An exposed tryptophan sat in a loop of the target, a lipoyl-binding domain-containing protein, beside a stretch of acidic residues and a leucine. A nanobody was modelled across this surface and the target's N-terminal strand. Every structure and binding outcome described here was computed, and none was measured in an experiment.

Target sequence: MTHLKKKDGLWILHNDKDFCMGLTKEMQDELGEVSFVSFPKIGQTIKAGEPFLEVEAEKAVSEFKSPVTGVVSSINEKAEKDPAALNTEDELDAWLLSFRQVDVEEFETL

Starting nanobody: EVQLLESGGGEVQPGGSLRLSCAASGFTVSEKSMSWYRQAPGKQREWVSIIFTRGTTEYAESVKGRFTISRDNAKNTLYLQMSSLRAEDTAVYYCARFKGWSSDDDDPDFFYWGQGTLVTVKP

Computed backbone of the complex, before any changes:
């Protein structure tokens, strides 16, 4: 039923096999202007609960843990080159990466 | 009032093409991230594609390379160009726009949805 969730400053858009994640506006406000993002590599496997991305910004440094186990399929290359692109008006514009989910039940328990 | 109206569905042979349209009113389509979803008989609704306000697009792996999301700002309309259609693409297709987070447990749906348009790919 729910196709979009939020957890720990991330919004998570999903289907059975794929999902896309980004920063909520609430997290953007807590961080301030973003200056650096440590993206994982395309093809990297990340396990649920594992730190996978760090955002450095004006007000804070935040480490994000993956809500599900998956393989990275894309990253926001614009934000890699210009991290301030993650400071957005539209909630979903602050997308970070997408990946293929390997365990749908993990996501449903969030 | 936000309204989304899908059109362009129909019957098509395997390998065929269709273009779906979603006429939007009550907001400017280029100012919001816009999505397509689909629901096959007996299955849950699944995300298909998103176009972000800055024009970047993402696709579910099952449709990547075959489907293209786009928009026409002058007509305030979202499109999904579907090519190389397969039987498993048979579904009702919905356009969607994020409407906001809700603290009301009785309304956990965070999107505006259209009424849907049926695409049938014949075996």
């Amino acid at each position: 039923m729910t196709h979009l969730k939020k957890k720990d400053g991330l919004w998570i858009l999903h289907n059975d096999k794929d999902f896309c994640m980004g920063l909520t506006k609430e997290m953007q406000d807590e961080l301030g202007e973003v200056s650096f993002v440590s993206f994982p590599k395309i093809g990297q496997t990340i396990k649920a609960g594992e730190p996978f991305l760090e955002v450095e910004a004006e007000k804070a440094v935040s480490e994000f843990k993956s809500p599900v186990t998956g393989v990275v399929s894309s990253i926001n290359e614009k934000a890699e080159k210009d991290p301030a692109a993650l400071n957005t008006e539209d909630e979903l514009d602050a997308w970070l990466l997408s990946f293929r989910q390997v365990d749908v039940e993990e996501f449903e328990t969030l | 009032e936000v309204q989304l109206l899908e059109s362009g569905g129909g019957e098509v042979q395997p390998g065929g093409s269709l273009r779906l349209s979603c006429a939007a009113s009550g907001f400017t389509v280029s100012e919001k991230s816009m999505s397509w979803y689909r629901q096959a008989p007996g299955k849950q609704r699944e995300w298909v594609s998103i176009i972000f306000t800055r024009g970047t697009t993402e696709y579910a792996e099952s449709v990547k390379g075959r489907f293209t999301i786009s928009r026409d700002n002058a007509k305030n309309t979202l499109y999904l160009q579907m090519s190389s259609l397969r039987a498993e693409d048979t579904a009702v297709y919905y356009c969607a726009r994020f409407k906001g987070w809700s603290s009301d447990d009785d309304d956990p749906d965070f999107f505006y949805w259209g009424q849907g348009t049926l695409v049938t790919v014949k075996p």

Numbering runs sequentially along each chain, following no antibody scheme. All edits were to the binder, and each variant was compared with the parent, the best design up to that point.

The first variant combined T56W in CDR2 with F98R in CDR3 and came out far behind in the prediction. Thr56 had rested against target Trp95, and Phe98 against target Leu4, Glu91 and Leu92. No reliable pose emerged, so crowding from the tryptophan and a charge among leucines were only possible explanations.

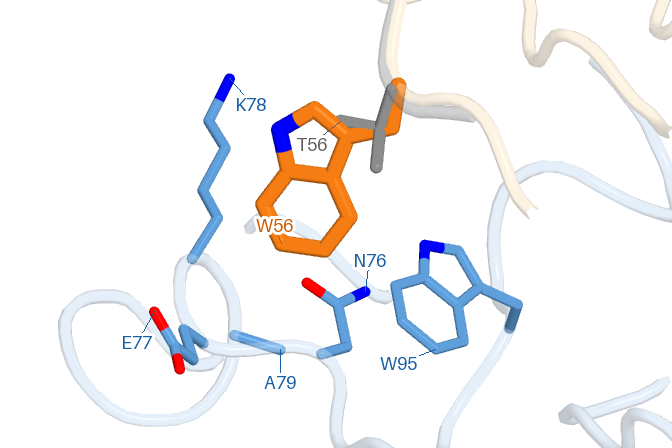
T56W near target Lys78 and Trp95, with the old side chain gray, the new one orange and target residues blue. Throughout, dashed lines are the polar contacts of just the one model drawn; the description keeps to bonds found in a majority of the models.

Pairing S33K in CDR1 with W101Q in CDR3 also left the design far behind. Ser33 had hydrogen-bonded to target Asp90, while Trp101 had covered target Leu4, Lys5, Lys6 and Trp11 and hydrogen-bonded to Glu91. The variant could not be placed confidently, but glutamine probably lacked the surface to replace a broad indole ring.

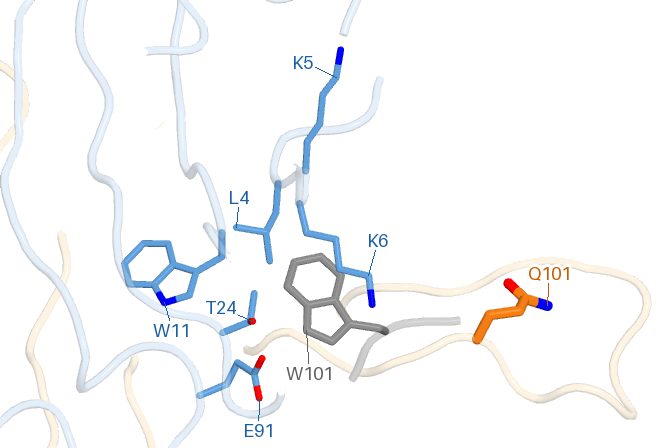
W101Q among target Leu4, Lys6, Trp11 and Glu91.

With E58N in CDR2 and W101L, the variant fell far behind the parent. Glu58 had hydrogen-bonded to target Ser74 and Ser98 and touched Trp95. Both replacements were smaller and may have fallen short of their partners, though the structure was too uncertain to tell.

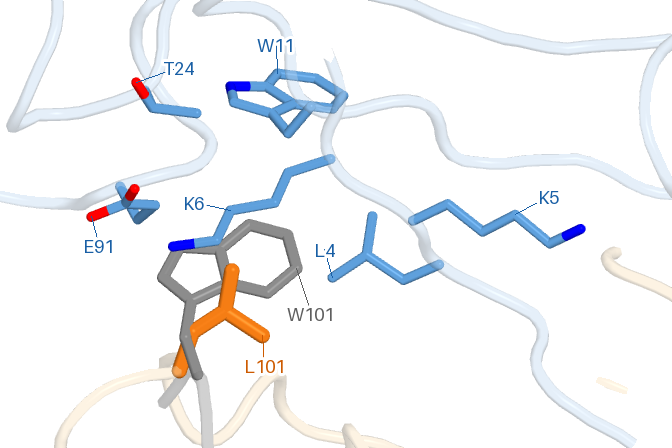
W101L beside target Lys5, Trp11 and Glu91.

S33K together with F98Y came out far behind in the prediction, without a dependable pose. Lysine might seem suited to target Asp90, but its long chain may not have fitted where serine bonded at close range. Tyrosine, meanwhile, added a polar hydroxyl to a ring that had lain against leucines.

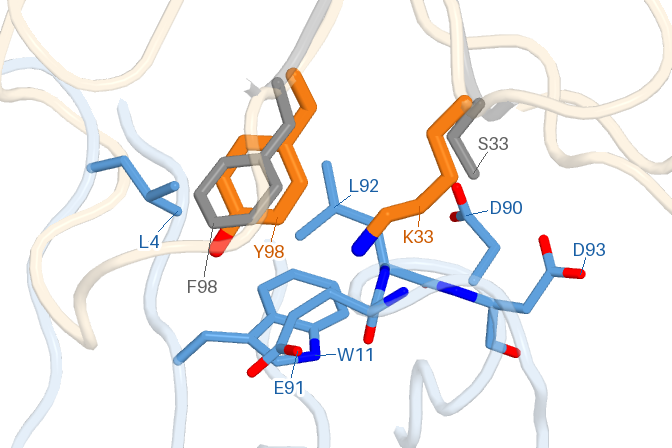
F98Y and S33K with target Leu4, Asp90, Glu91 and Leu92.

The prediction put the CDR3 pair F98M and F111L far behind. Both phenylalanines had leaned on target Leu4. The new contacts were unresolved, but since both replacements were nonpolar, the result suggested that ring shape or size mattered at one or both positions.

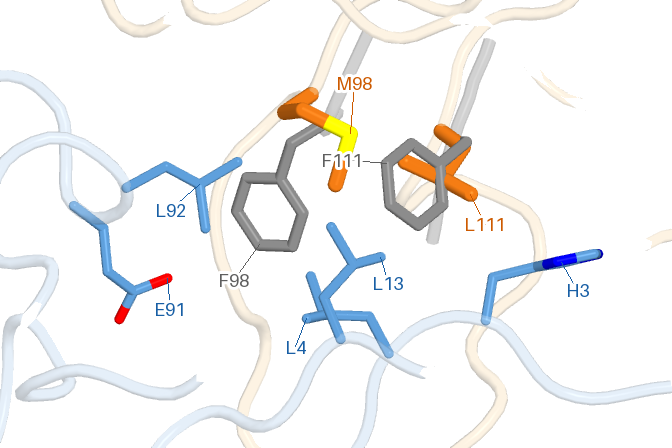
F98M and F111L near target Leu4, Leu13 and Leu92.

K99R and W101P, both in CDR3, finished far behind. Lys99 had made no lasting target contact, so removing the tryptophan ring and constraining the loop with proline seemed the likelier cause. There was no trustworthy pose to confirm this.

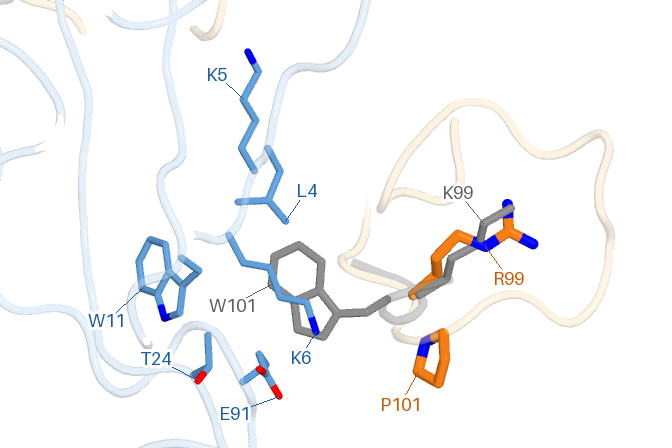
W101P and K99R with target Leu4, Trp11 and Glu91.

Combining F52T in CDR2 with W101P likewise put the variant far behind, its placement uncertain. Phe52 had lain against target Leu92 and Trp95, so these edits stripped an aromatic ring from each of two patches, and either loss could have been responsible.

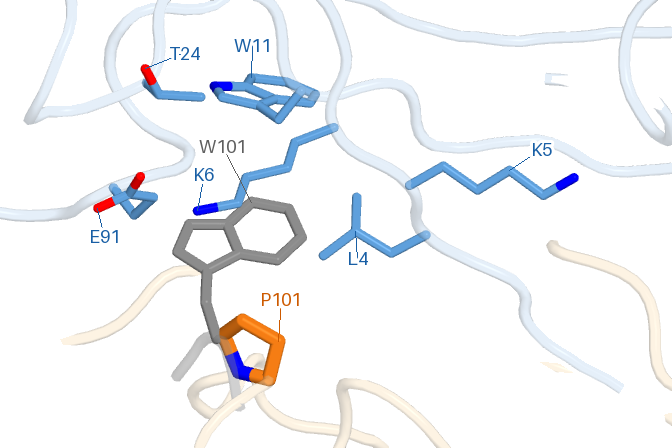
W101P beside target Lys5, Lys6 and Trp11.

R54P and E58Y, both in CDR2, came out far ahead in the prediction and were carried into a new parent. Arg54 had hydrogen-bonded to the backbone of target Ala85 but sat near the positive Lys78, whereas proline only grazed target Lys78 and Asp93. Tyr58 exchanged glutamate's hydrogen bonds for packing against target Cys20 and Ser98. Relief of charge repulsion could have helped, as could removing a glutamate that was costly to bury.

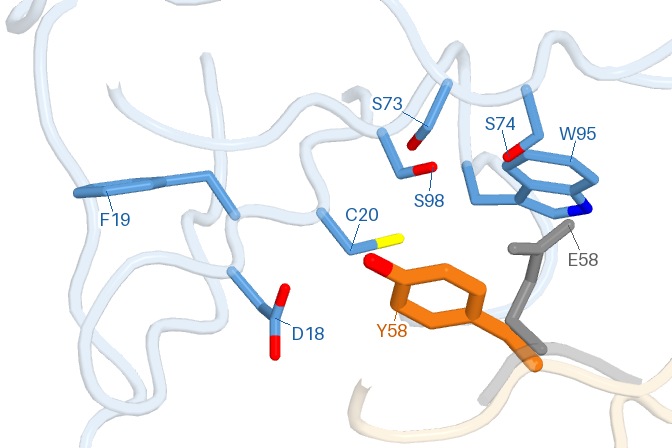
E58Y among target Cys20, Ser74, Trp95 and Ser98.

On this parent, K32H in CDR1 with W101L came out behind. Position 32 only brushed target Asp90 before and after. Leu101 kept much of the tryptophan's packing but lost target Lys5, and its hydrogen bond to target Glu91 now involved backbone. Leucine probably filled the site less well, even though binder Ser33 gained contacts with target Leu92 and Asp93.

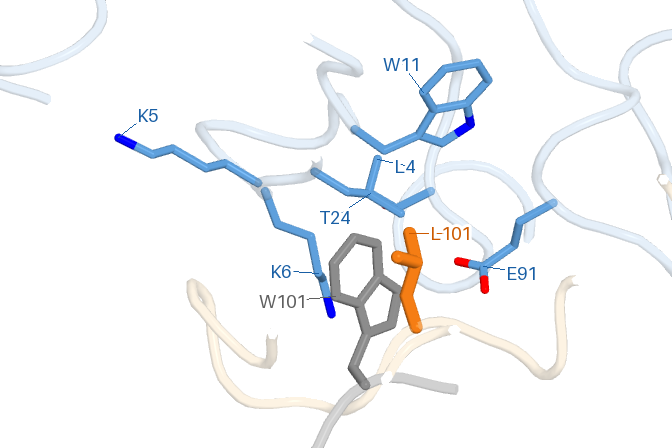
W101L with target Leu4, Lys5, Lys6, Trp11 and Glu91.

The CDR3 edits D107I and P108N moved the design ahead in the prediction, and it became the parent. Asp107 had lacked a steady partner, but Ile107 settled against target Leu4. Asn108 gave up proline's faint touch on target Met1. Extra nonpolar cover for Leu4 was a plausible cause, although binder Trp47 and Pro54 also picked up contacts with target Thr2 and Lys78, respectively.

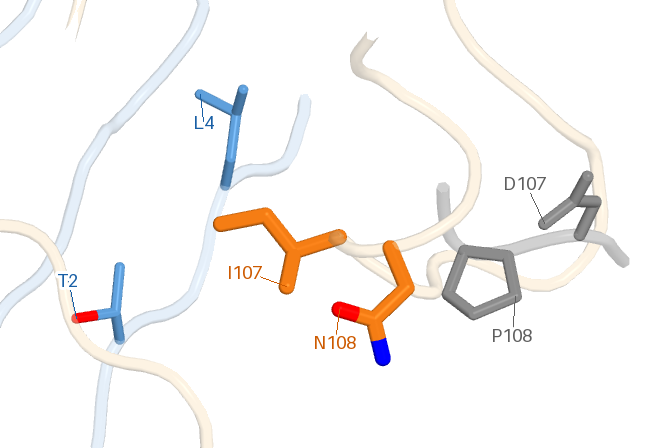
D107I and P108N near target Thr2 and Leu4.

A variant carrying S33A and F98L landed far behind. Ala33 kept the backbone hydrogen bond to target Asp90 and touched Leu92, but had no hydroxyl for the side-chain bond. Leu98 still reached target Leu92 while losing Leu4 and Glu91. Each modest-looking edit thus removed a specific interaction, and their costs could not be separated.

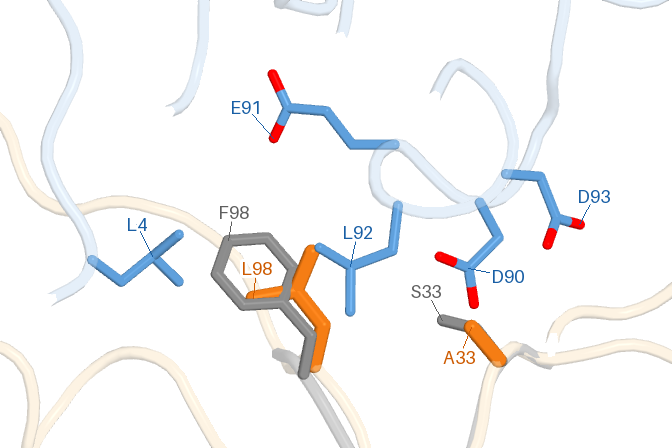
S33A and F98L with target Leu4, Asp90, Glu91 and Leu92.

Y58N with the CDR3 edit F110E came out about level, so the parent stayed. Asn58 replaced tyrosine's packing with hydrogen bonds to target Ser74 and Ser98. Glu110 scarcely reached target Leu4, and binder Ile107 lost its contact there too. Either both positions were tolerant, or a gain at one offset a loss at the other.

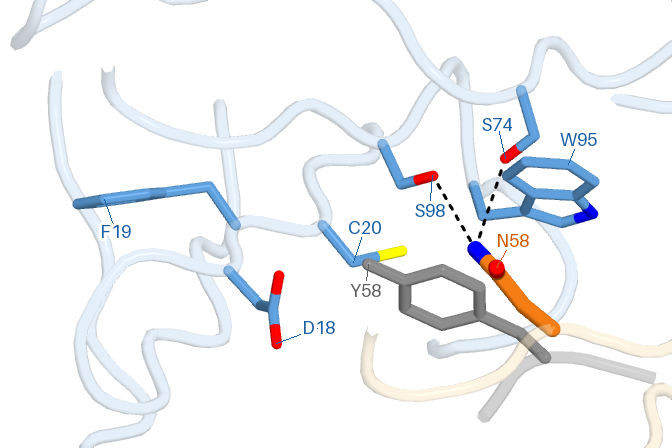
Y58N among target Cys20, Ser74 and Ser98.

T53I in CDR2, joined by F98P and F111W, dropped far behind in the prediction and gave no credible pose. Thr53 had hydrogen-bonded to target Asp93, using a hydroxyl that isoleucine lacked. The other edits removed one ring and enlarged another beside target Leu4, so any of the three might have disrupted the fit.

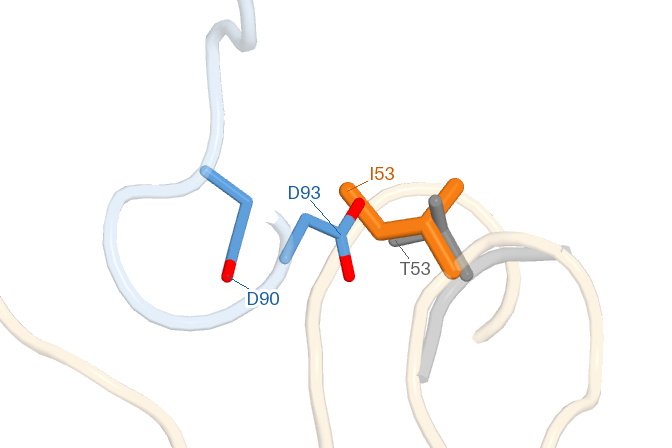
T53I beside target Asp90 and Asp93.

F52Y plus Y58Q ran roughly even with the parent and was not kept. Tyr52 preserved the packing against target Leu92 and Trp95, while Gln58 hydrogen-bonded to target Ser74. The binder shifted, bringing its framework against target Asp16 and away from Met1 and Thr2. Position 52 appeared to accept either aromatic ring.

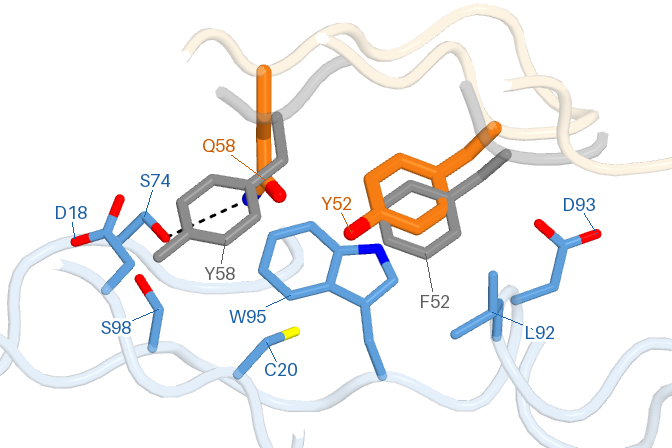
F52Y and Y58Q with target Ser74, Leu92 and Trp95.

P54R, Y58I and N108P together came out ahead, giving a new parent. Ile58 lay against target Cys20 and Trp95, a good chemical match for a nonpolar side chain. The restored Arg54 packed along target Lys78 and Ala85 and now formed a salt bridge with Asp82, while Pro108 made no steady contact. Arginine was evidently acceptable at 54, which hinted that the earlier gain from R54P and E58Y owed more to replacing glutamate.

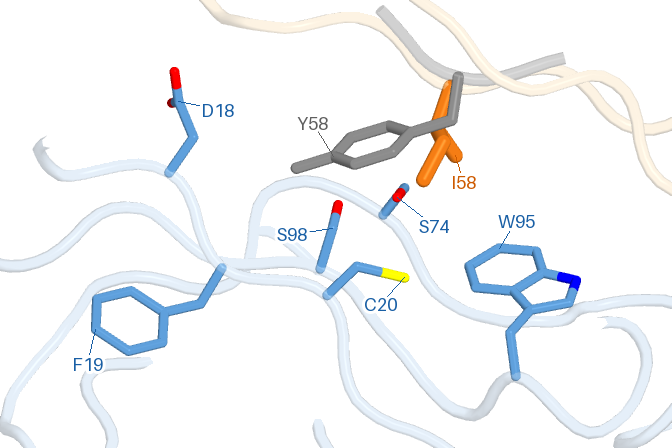
Y58I among target Cys20, Ser74, Trp95 and Ser98.

The combination of F52I, R54V and F111L trailed far behind in the prediction. Ile52 touched target Asp93 and Trp95 but lost Leu92, and Val54 gave up the salt bridge. Leu111 made no lasting contact where phenylalanine had met target Leu4 and Leu92. The pose also moved, plausibly because several supports weakened at once.

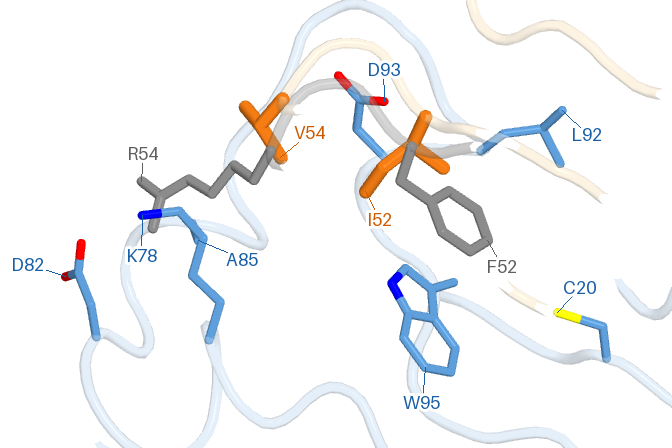
F52I and R54V with target Lys78, Asp82, Leu92 and Trp95.

The best design overall was the one produced by P54R, Y58I and N108P, which stood far ahead of the start in the prediction. Since positions 54 and 108 had returned to their original residues, its only net edits were E58I and D107I, each exchanging an acid for a branched nonpolar side chain.

Final nanobody: EVQLLESGGGEVQPGGSLRLSCAASGFTVSEKSMSWYRQAPGKQREWVSIIFTRGTTIYAESVKGRFTISRDNAKNTLYLQMSSLRAEDTAVYYCARFKGWSSDDDIPDFFYWGQGTLVTVKP

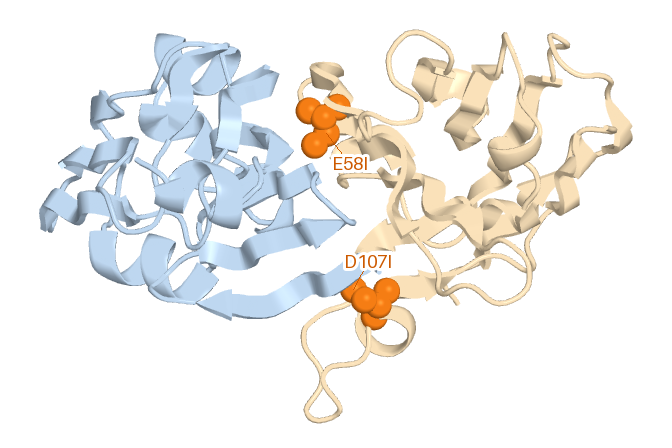
The final complex, with the target pale blue, the binder pale orange and the side chains changed by E58I and D107I as orange spheres.

The predictions favored a binder with aromatic rings over the target's nonpolar patches: Trp101 against target Leu4 and Trp11, Phe98 and Phe111 spanning target Leu4 and Leu92, and phenylalanine or tyrosine at 52 against target Leu92 and Trp95. The small hydroxyl side chains of binder Ser33 and Thr53 suited target Asp90 and Asp93, and binder Arg54 paired with target Asp82. Position 58 accepted several uncharged residues, and the best design had isoleucine both there and at 107. The changes to avoid, though always tested alongside others, were replacing Phe98, Trp101 or Phe111, removing the ring at 52, and giving up the hydroxyls at 33 and 53.